The binder covered a mostly helical surface on an ArsR family transcriptional regulator from Planctomycetota, possibly a single domain of that protein. Leucines and aromatic rings made much of this surface hydrophobic, with histidines, serine and threonines among them.

Target sequence: MRILSRLLTGPATYQALCAAAGHASGPLYHHVRALVTFELMYRYERDEYRITSLGRTLLRSWLRTASGVSRLRRSGKRS

Starting binder, a 67-residue minibinder: HSESSSEIGYRKFYKILKAFVEKYKEKKKLKKTKDKKEKKKIKKKIKKLEIKLIMLFKDYNKFAKSQ

This is the structural model for those sequences.
Amino acid sequence: MRILSRLLTGPATYQALCAAAGHASGPLYHHVRALVTFELMYRYERDEYRITSLGRTLLRSWLRTASGVSRLRRSGKRS
Amino acid sequence: HSESSSEIGYRKFYKILKAFVEKYKEKKKLKKTKDKKEKKKIKKKIKKLEIKLIMLFKDYNKFAKSQ
């Protein structure tokens, strides 16, 4: 979910999203397409992506759910 | 063919996104619903999706760790 996290700091190009995700451009294309399809992010211009309100909400839920799983296995863990 | 790692990661990612979006839609539906029987059905669906998400996150984390 590094793609949506990067967009919290502002709009990004596709290449900036690749860098944030640590992926080559090919594998990332499908991730970006899925995020746009589910309306979690949108393409503002040819090569500028922005997060939606729904995307922010789901990112928050994603992190909380992932933290809940970690908490079950490693109660009280920090950083 | 040798593209298995990226494709597997994408499919797991897609399943998680789909389940999150589905849960969110049910939560919105719950807010609009007044009927007690229908509210109970919607709450049941949301609970199933929450359990599904925990399982999907565990599976995704296991996959990512094995890479």

The binder's first helix ran from the target's P27, H30 and H31, across A34, L35, F38 and W62, to L54, T57 and L58. Its second helix met the target around W62, T65 and A66. All structures here were predicted, and every binding outcome was computed from them, not measured.

## Candidate 1: I16→V/I54→M

The binder's I16 touched the target's W62, while I54 had no consistent partner. Predicted binding was essentially unchanged, and neither edit was kept. The candidate could not be placed reliably on the target, so any tolerance for these edits remained tentative.

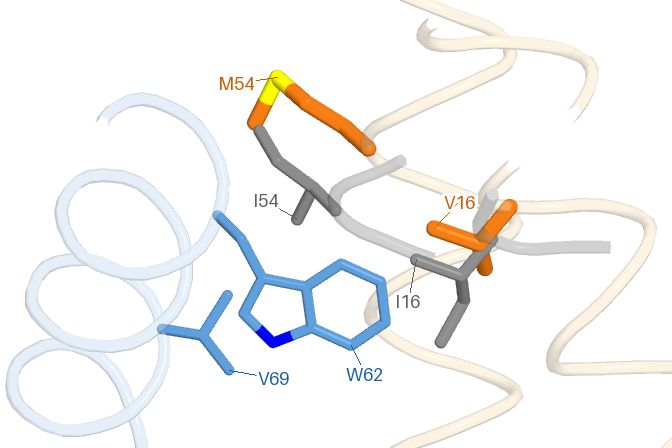
I16→V/I54→M near the target's W62 and V69, with old side chains in gray, new ones in orange and target residues in blue. The close-ups each come from a single predicted structure, whose polar contacts are dashed; the text counts only contacts that most of the models share.

## Candidate 2: K18→W/F20→H

In the binder's first helix, K18 lay against the target's F38, and F20 against L58, S61 and W62. This candidate was predicted to bind more weakly than the starting design. Its pose was uncertain, and either added bulk at 18 or reduced hydrophobicity at 20 could have been responsible.

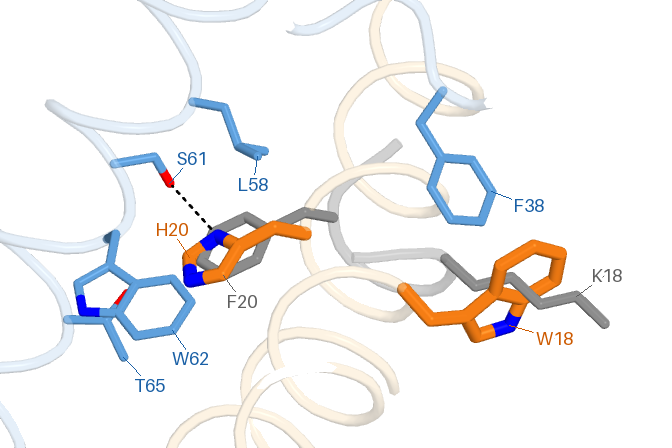
K18→W/F20→H with the target's F38, L58, S61, W62 and T65.

## Candidate 3: S6→E/K18→P

The binder's S6 rested on the target's P27, and K18 on F38. The pair underperformed in silico and gave no dependable pose. Proline lacks a backbone NH and may have disturbed the first helix, although the glutamate's effect could not be separated.

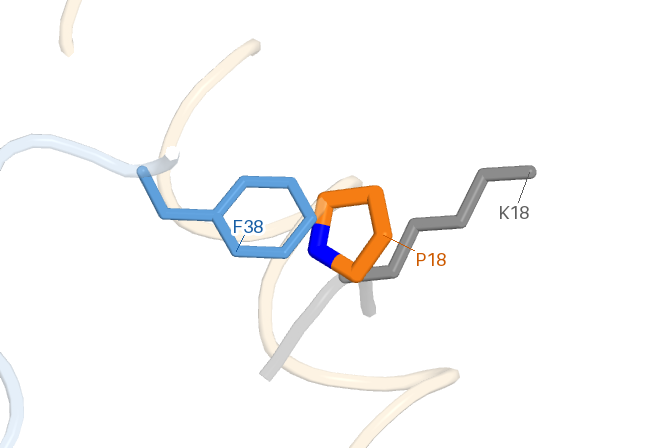
K18→P beside the target's F38.

## Candidate 4: L17→Y

The binder's L17 sat at the center of the interface, among the target's A34, L35, F38 and W62. Tyrosine was predicted to diminish binding. No trustworthy placement emerged, but its larger ring and polar hydroxyl plausibly fitted this hydrophobic hollow poorly.

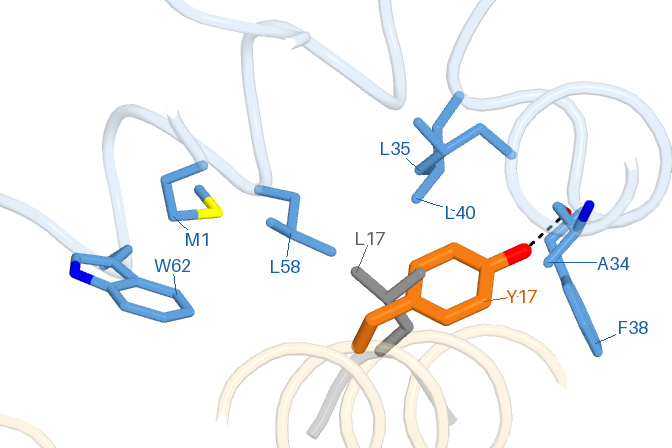
L17→Y among the target's A34, L35, F38, L40, L58 and W62.

## Candidate 5: Y10→F/V21→I

The binder's Y10 contacted the target's H30, H31 and A34, and V21 touched F38. Together the edits were predicted to boost binding, and this became the working design. F10 retained the tyrosine's partners, suggesting that the hydroxyl was dispensable, while the longer I21 reached the target's L58 as well as F38. Either change might have improved hydrophobic burial.

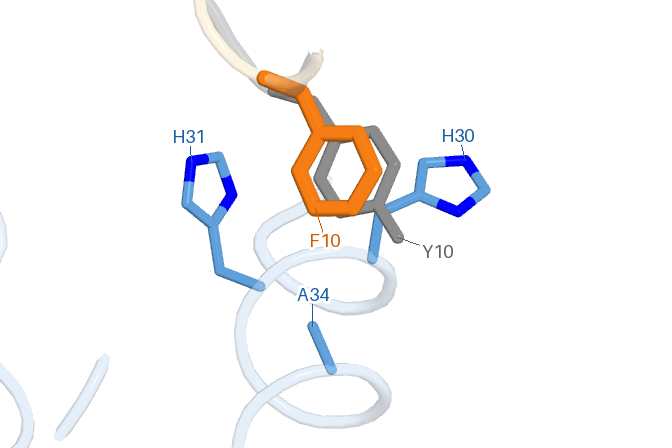
Y10→F against the target's H30, H31 and A34.

## Candidate 6: F10→L/F13→N

The binder's F10 faced the target's H30, H31 and A34, while F13, a helical turn away, met H31, L35 and W62. The candidate was predicted to bind far more weakly than the working design. Its position on the target was unresolved. Losing neighboring rings, one to a small polar amide, probably stripped away much of the hydrophobic surface at this end.

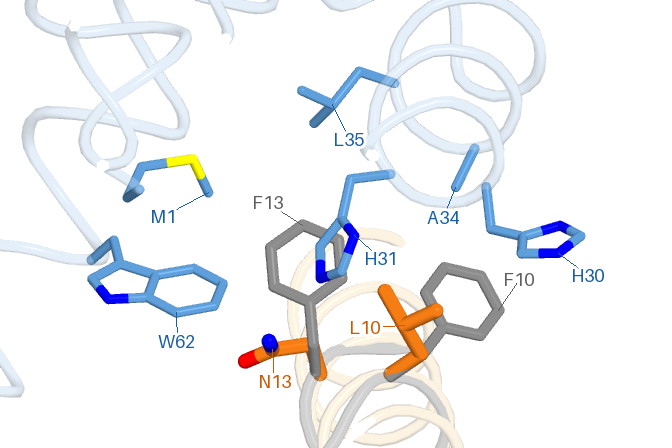
F10→L/F13→N, laid onto the earlier design's pose, with the target's H30, H31, A34, L35 and W62.

## Candidate 7: F57→K

On the binder's second helix, F57 covered the target's W62, T65 and A66. Lysine underperformed in silico. It hydrogen-bonded to the backbone of W62 and still touched W62 and T65, but lost A66. Elsewhere, the binder's F13 and F20 let go of W62, and F20 traded S61 for T57, while the binder's Y60 moved against W62. The hydrogen bond apparently could not repay the lost ring and rearranged packing.

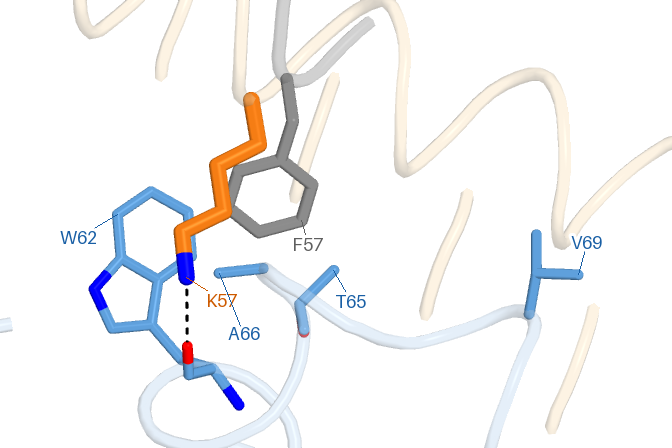
F57→K near the target's W62, T65, A66 and V69.

## Candidate 8: F57→R

Arginine replaced the same binder ring over the target's W62, T65 and A66. Binding was predicted to be weaker than for the working design, and the model did not settle on a pose. Together with the lysine result, this suggested that the patch disfavored long, positively charged side chains.

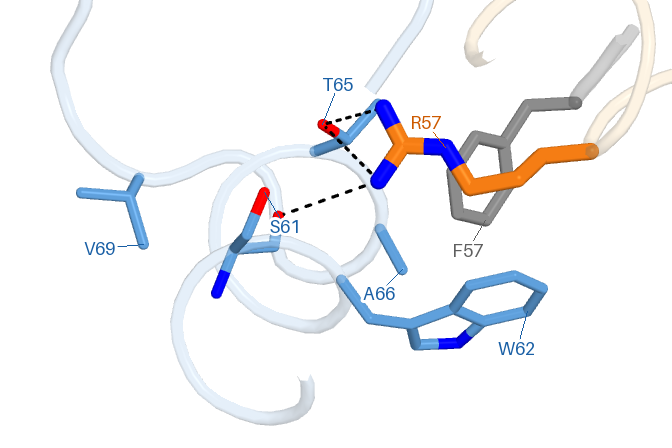
F57→R near the target's S61, W62, T65, A66 and V69.

## Candidate 9: F10→V/K58→E

The binder's F10 leaned on the target's H30, H31 and A34, whereas K58 only grazed V69. These edits were predicted to diminish binding, and left the pose in doubt. Valine may have been too short to cover the histidines, though the charge reversal could also have mattered.

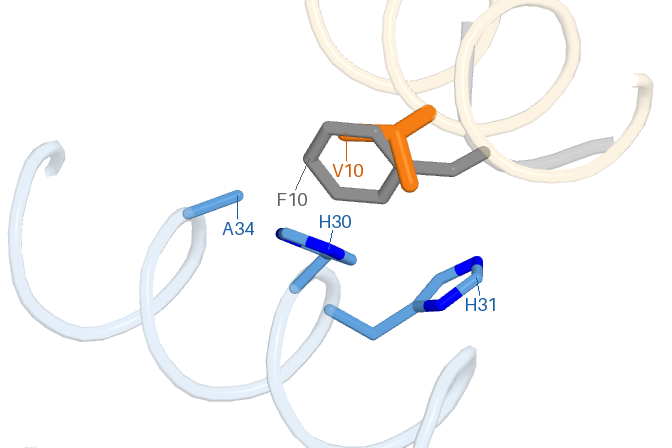
F10→V beside the target's H30, H31 and A34.

## Candidate 10: I16→L/L17→T

The binder's I16 touched the target's W62, and L17 nestled among A34, L35, F38, L40 and W62. Compared with the working design, the candidate underperformed in silico. Without a reliable structure, the likelier explanation was that small, polar threonine underfilled the hollow, but the edit at 16 was not tested alone.

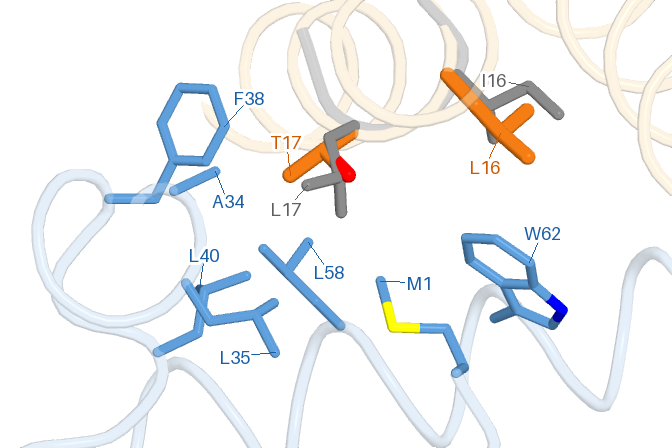
I16→L/L17→T with the target's A34, L35, F38, L40, L58 and W62.

## Candidate 11: K65→E

The binder's K65 lay near the target's R73, bringing like charges together. Reversing the charge made no appreciable difference in silico, and the edit was not kept. E65 found no lasting partner, although the binder's F57 gained the target's V69. Solvent may already have screened the repulsion at this edge.

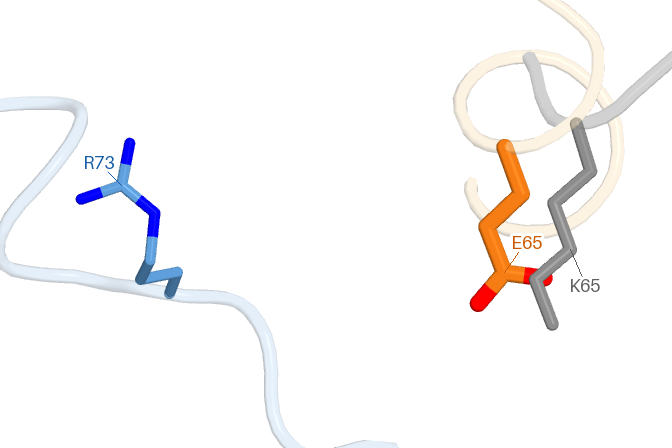
K65→E and the target's R73.

## Candidate 12: F10→L/F57→I

The binder's F10 met the target's H30, H31 and A34, and F57 met W62, T65 and A66. With both rings replaced by aliphatic chains, the candidate was predicted to bind more weakly. L10 lost A34 and I57 lost A66. The binder's F20 shifted from W62 toward L54 and T57, its Y60 picked up W62, and its I21 lost L58. Hydrophobicity alone seemed insufficient, with ring shape probably mattering at one or both positions.

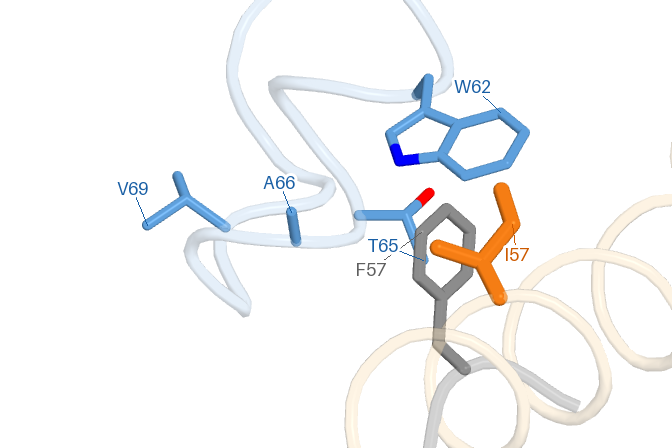
F57→I against the target's W62, T65, A66 and V69.

## Candidate 13: F13→W

The binder's F13 lay among the target's H31, L35 and W62. With tryptophan there, the candidate was predicted to bind far more tightly and became the working design. W13 held those partners and extended to the target's M1 and A34. The binder's I21 also gained L40, and F57 gained V69. The broader indole ring likely filled space that phenylalanine had left open, and as the only edit it could take the credit.

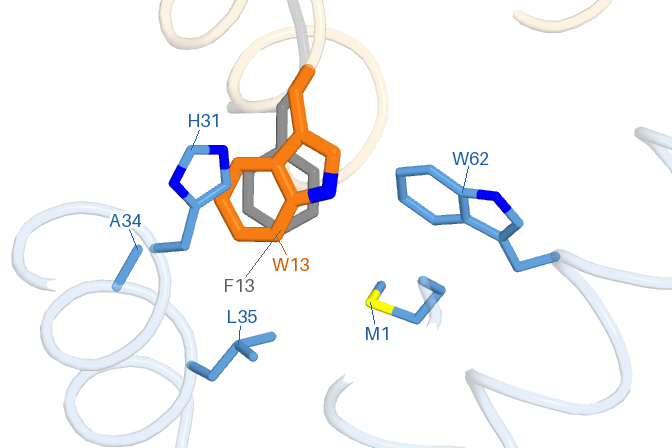
F13→W among the target's M1, H31, A34, L35 and W62.

## Candidate 14: I16→R/L17→R

The binder's I16 bordered the target's W62, and L17 now touched L35, F38, L58 and W62. The arginines were predicted to diminish binding sharply. No credible pose was found, but pushing charges into the hydrophobic center would be expected to carry a heavy desolvation cost.

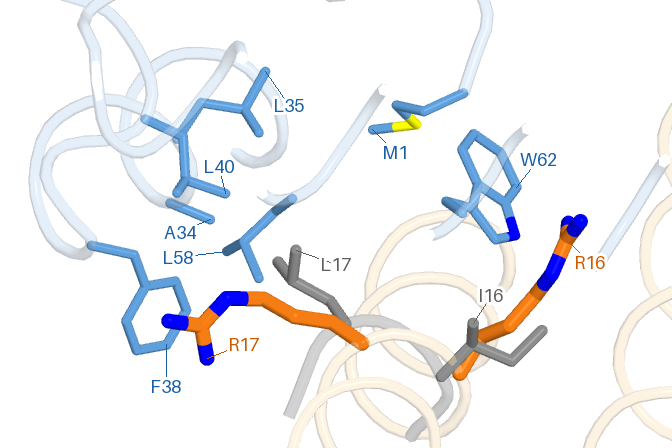
I16→R/L17→R with the target's L35, F38, L40, L58 and W62.

## Candidate 15: F20→H/Y24→H

The binder's F20 spanned the target's L58, S61, W62 and T65, while Y24 rested on L54 and T57. This combination underperformed the working design in silico. H20 hydrogen-bonded to S61 and stayed against W62, but gave up L58 and T65. H24 kept L54 and exchanged T57 for L58. The binder's L17 also lost L58, and I21 lost L40. Two smaller, more polar rings may have covered the target's leucines less effectively.

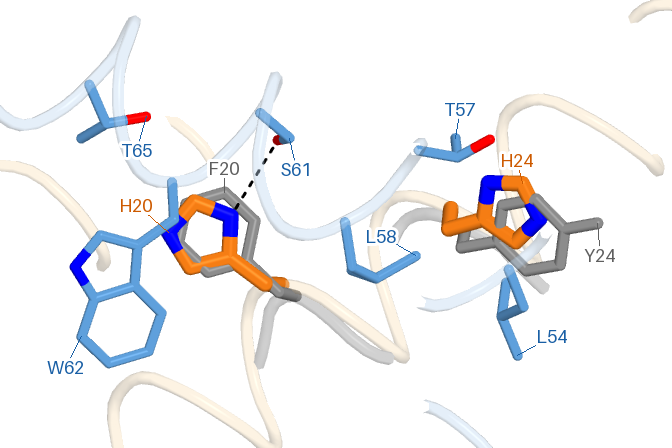
F20→H/Y24→H with the target's L54, T57, L58, S61, W62 and T65.

## Candidate 16: F20→H/F57→H

The binder's F20 contacted the target's L58, S61, W62 and T65, and F57 contacted W62, T65, A66 and V69. The pair outperformed the working design in silico and took its place. H20 again hydrogen-bonded to S61 and touched W62, while H57 retained W62, T65 and A66. The binder's Y24 gained L58 and its K58 engaged V69, though L17 lost L58 and I21 lost L40.

Histidine perhaps suited this partly polar patch by preserving a flat ring while offering hydrogen bonding. However, F20→H had also appeared in two candidates predicted to be weaker, and F57→H was never tested alone, so the gain belonged to the combination.

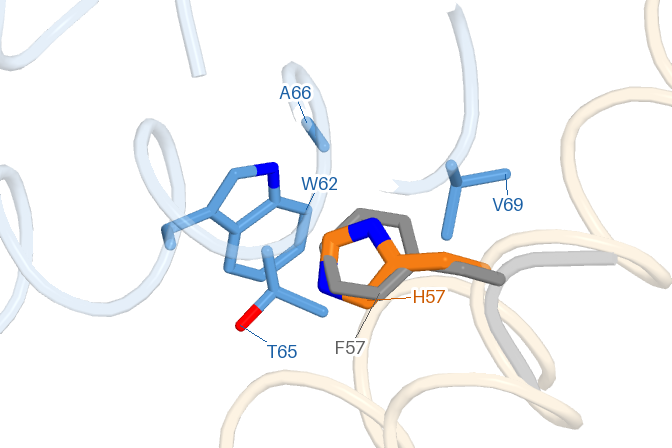
F57→H against the target's W62, T65, A66 and V69.

## Candidate 17: I21→V

The binder's I21 bridged the target's F38 and L58. Returning to valine left predicted binding about level, and isoleucine stayed. V21 touched only F38, while the binder's H20 picked up L58, possibly compensating for the shorter side chain.

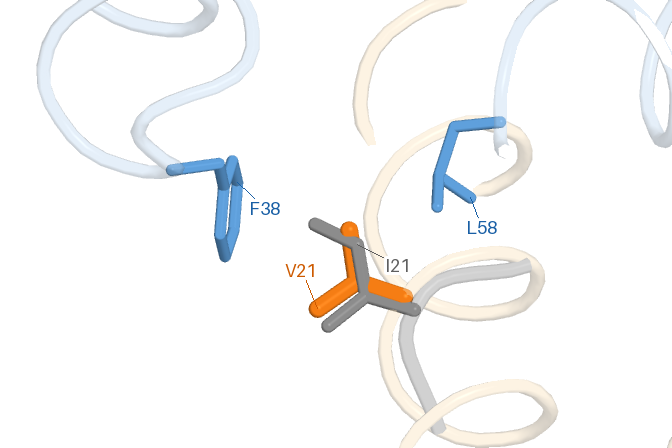
I21→V beside the target's F38 and L58.

## The final design

Candidate 16 was the best overall, carrying Y10→F/F13→W/F20→H/V21→I/F57→H. It had a confidently modelled interface and was predicted to bind far more tightly than the starting design.

Final sequence: HSESSSEIGFRKWYKILKAHIEKYKEKKKLKKTKDKKEKKKIKKKIKKLEIKLIMLHKDYNKFAKSQ

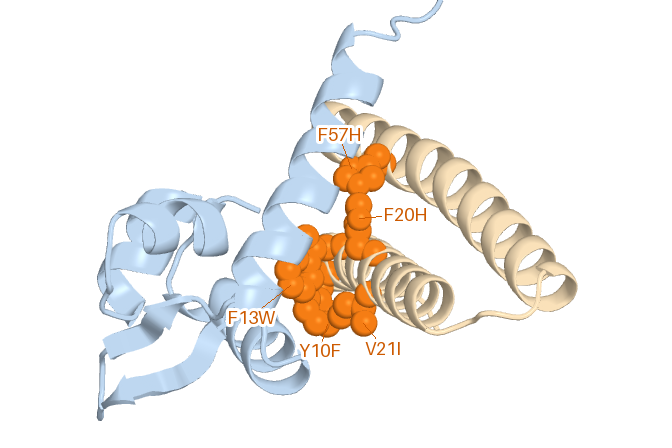
The whole final complex, with the target in pale blue, the binder in pale orange and side chains that differ from the start as orange spheres.

## What the target wants

The predictions favored a hydrophobic stripe along the binder's first helix. The clearest preference was for tryptophan at 13, reaching the target's M1, H31, A34, L35 and W62. Leucine at 17, against the target's L35, F38 and W62, fared better than every replacement tried. An aromatic ring at 10 appeared to suit the target's H30 and H31, although its replacements always came with other edits. Either isoleucine or valine served at 21, over the target's F38. The binder's Y14, I16, K18 and Y24 completed the stripe, with less evidence about their requirements.

Around the target's S61, W62 and T65, the models favored rings at binder positions 20 and 57, with paired histidines doing best. They argued against lysine or arginine at 57, charged or polar residues at 17, and probably small side chains at 10 and 13 or proline within the first helix. A new hydrogen bond did not ensure tighter predicted binding when packing was lost, and removing a like-charge pair at the edge brought no predicted benefit.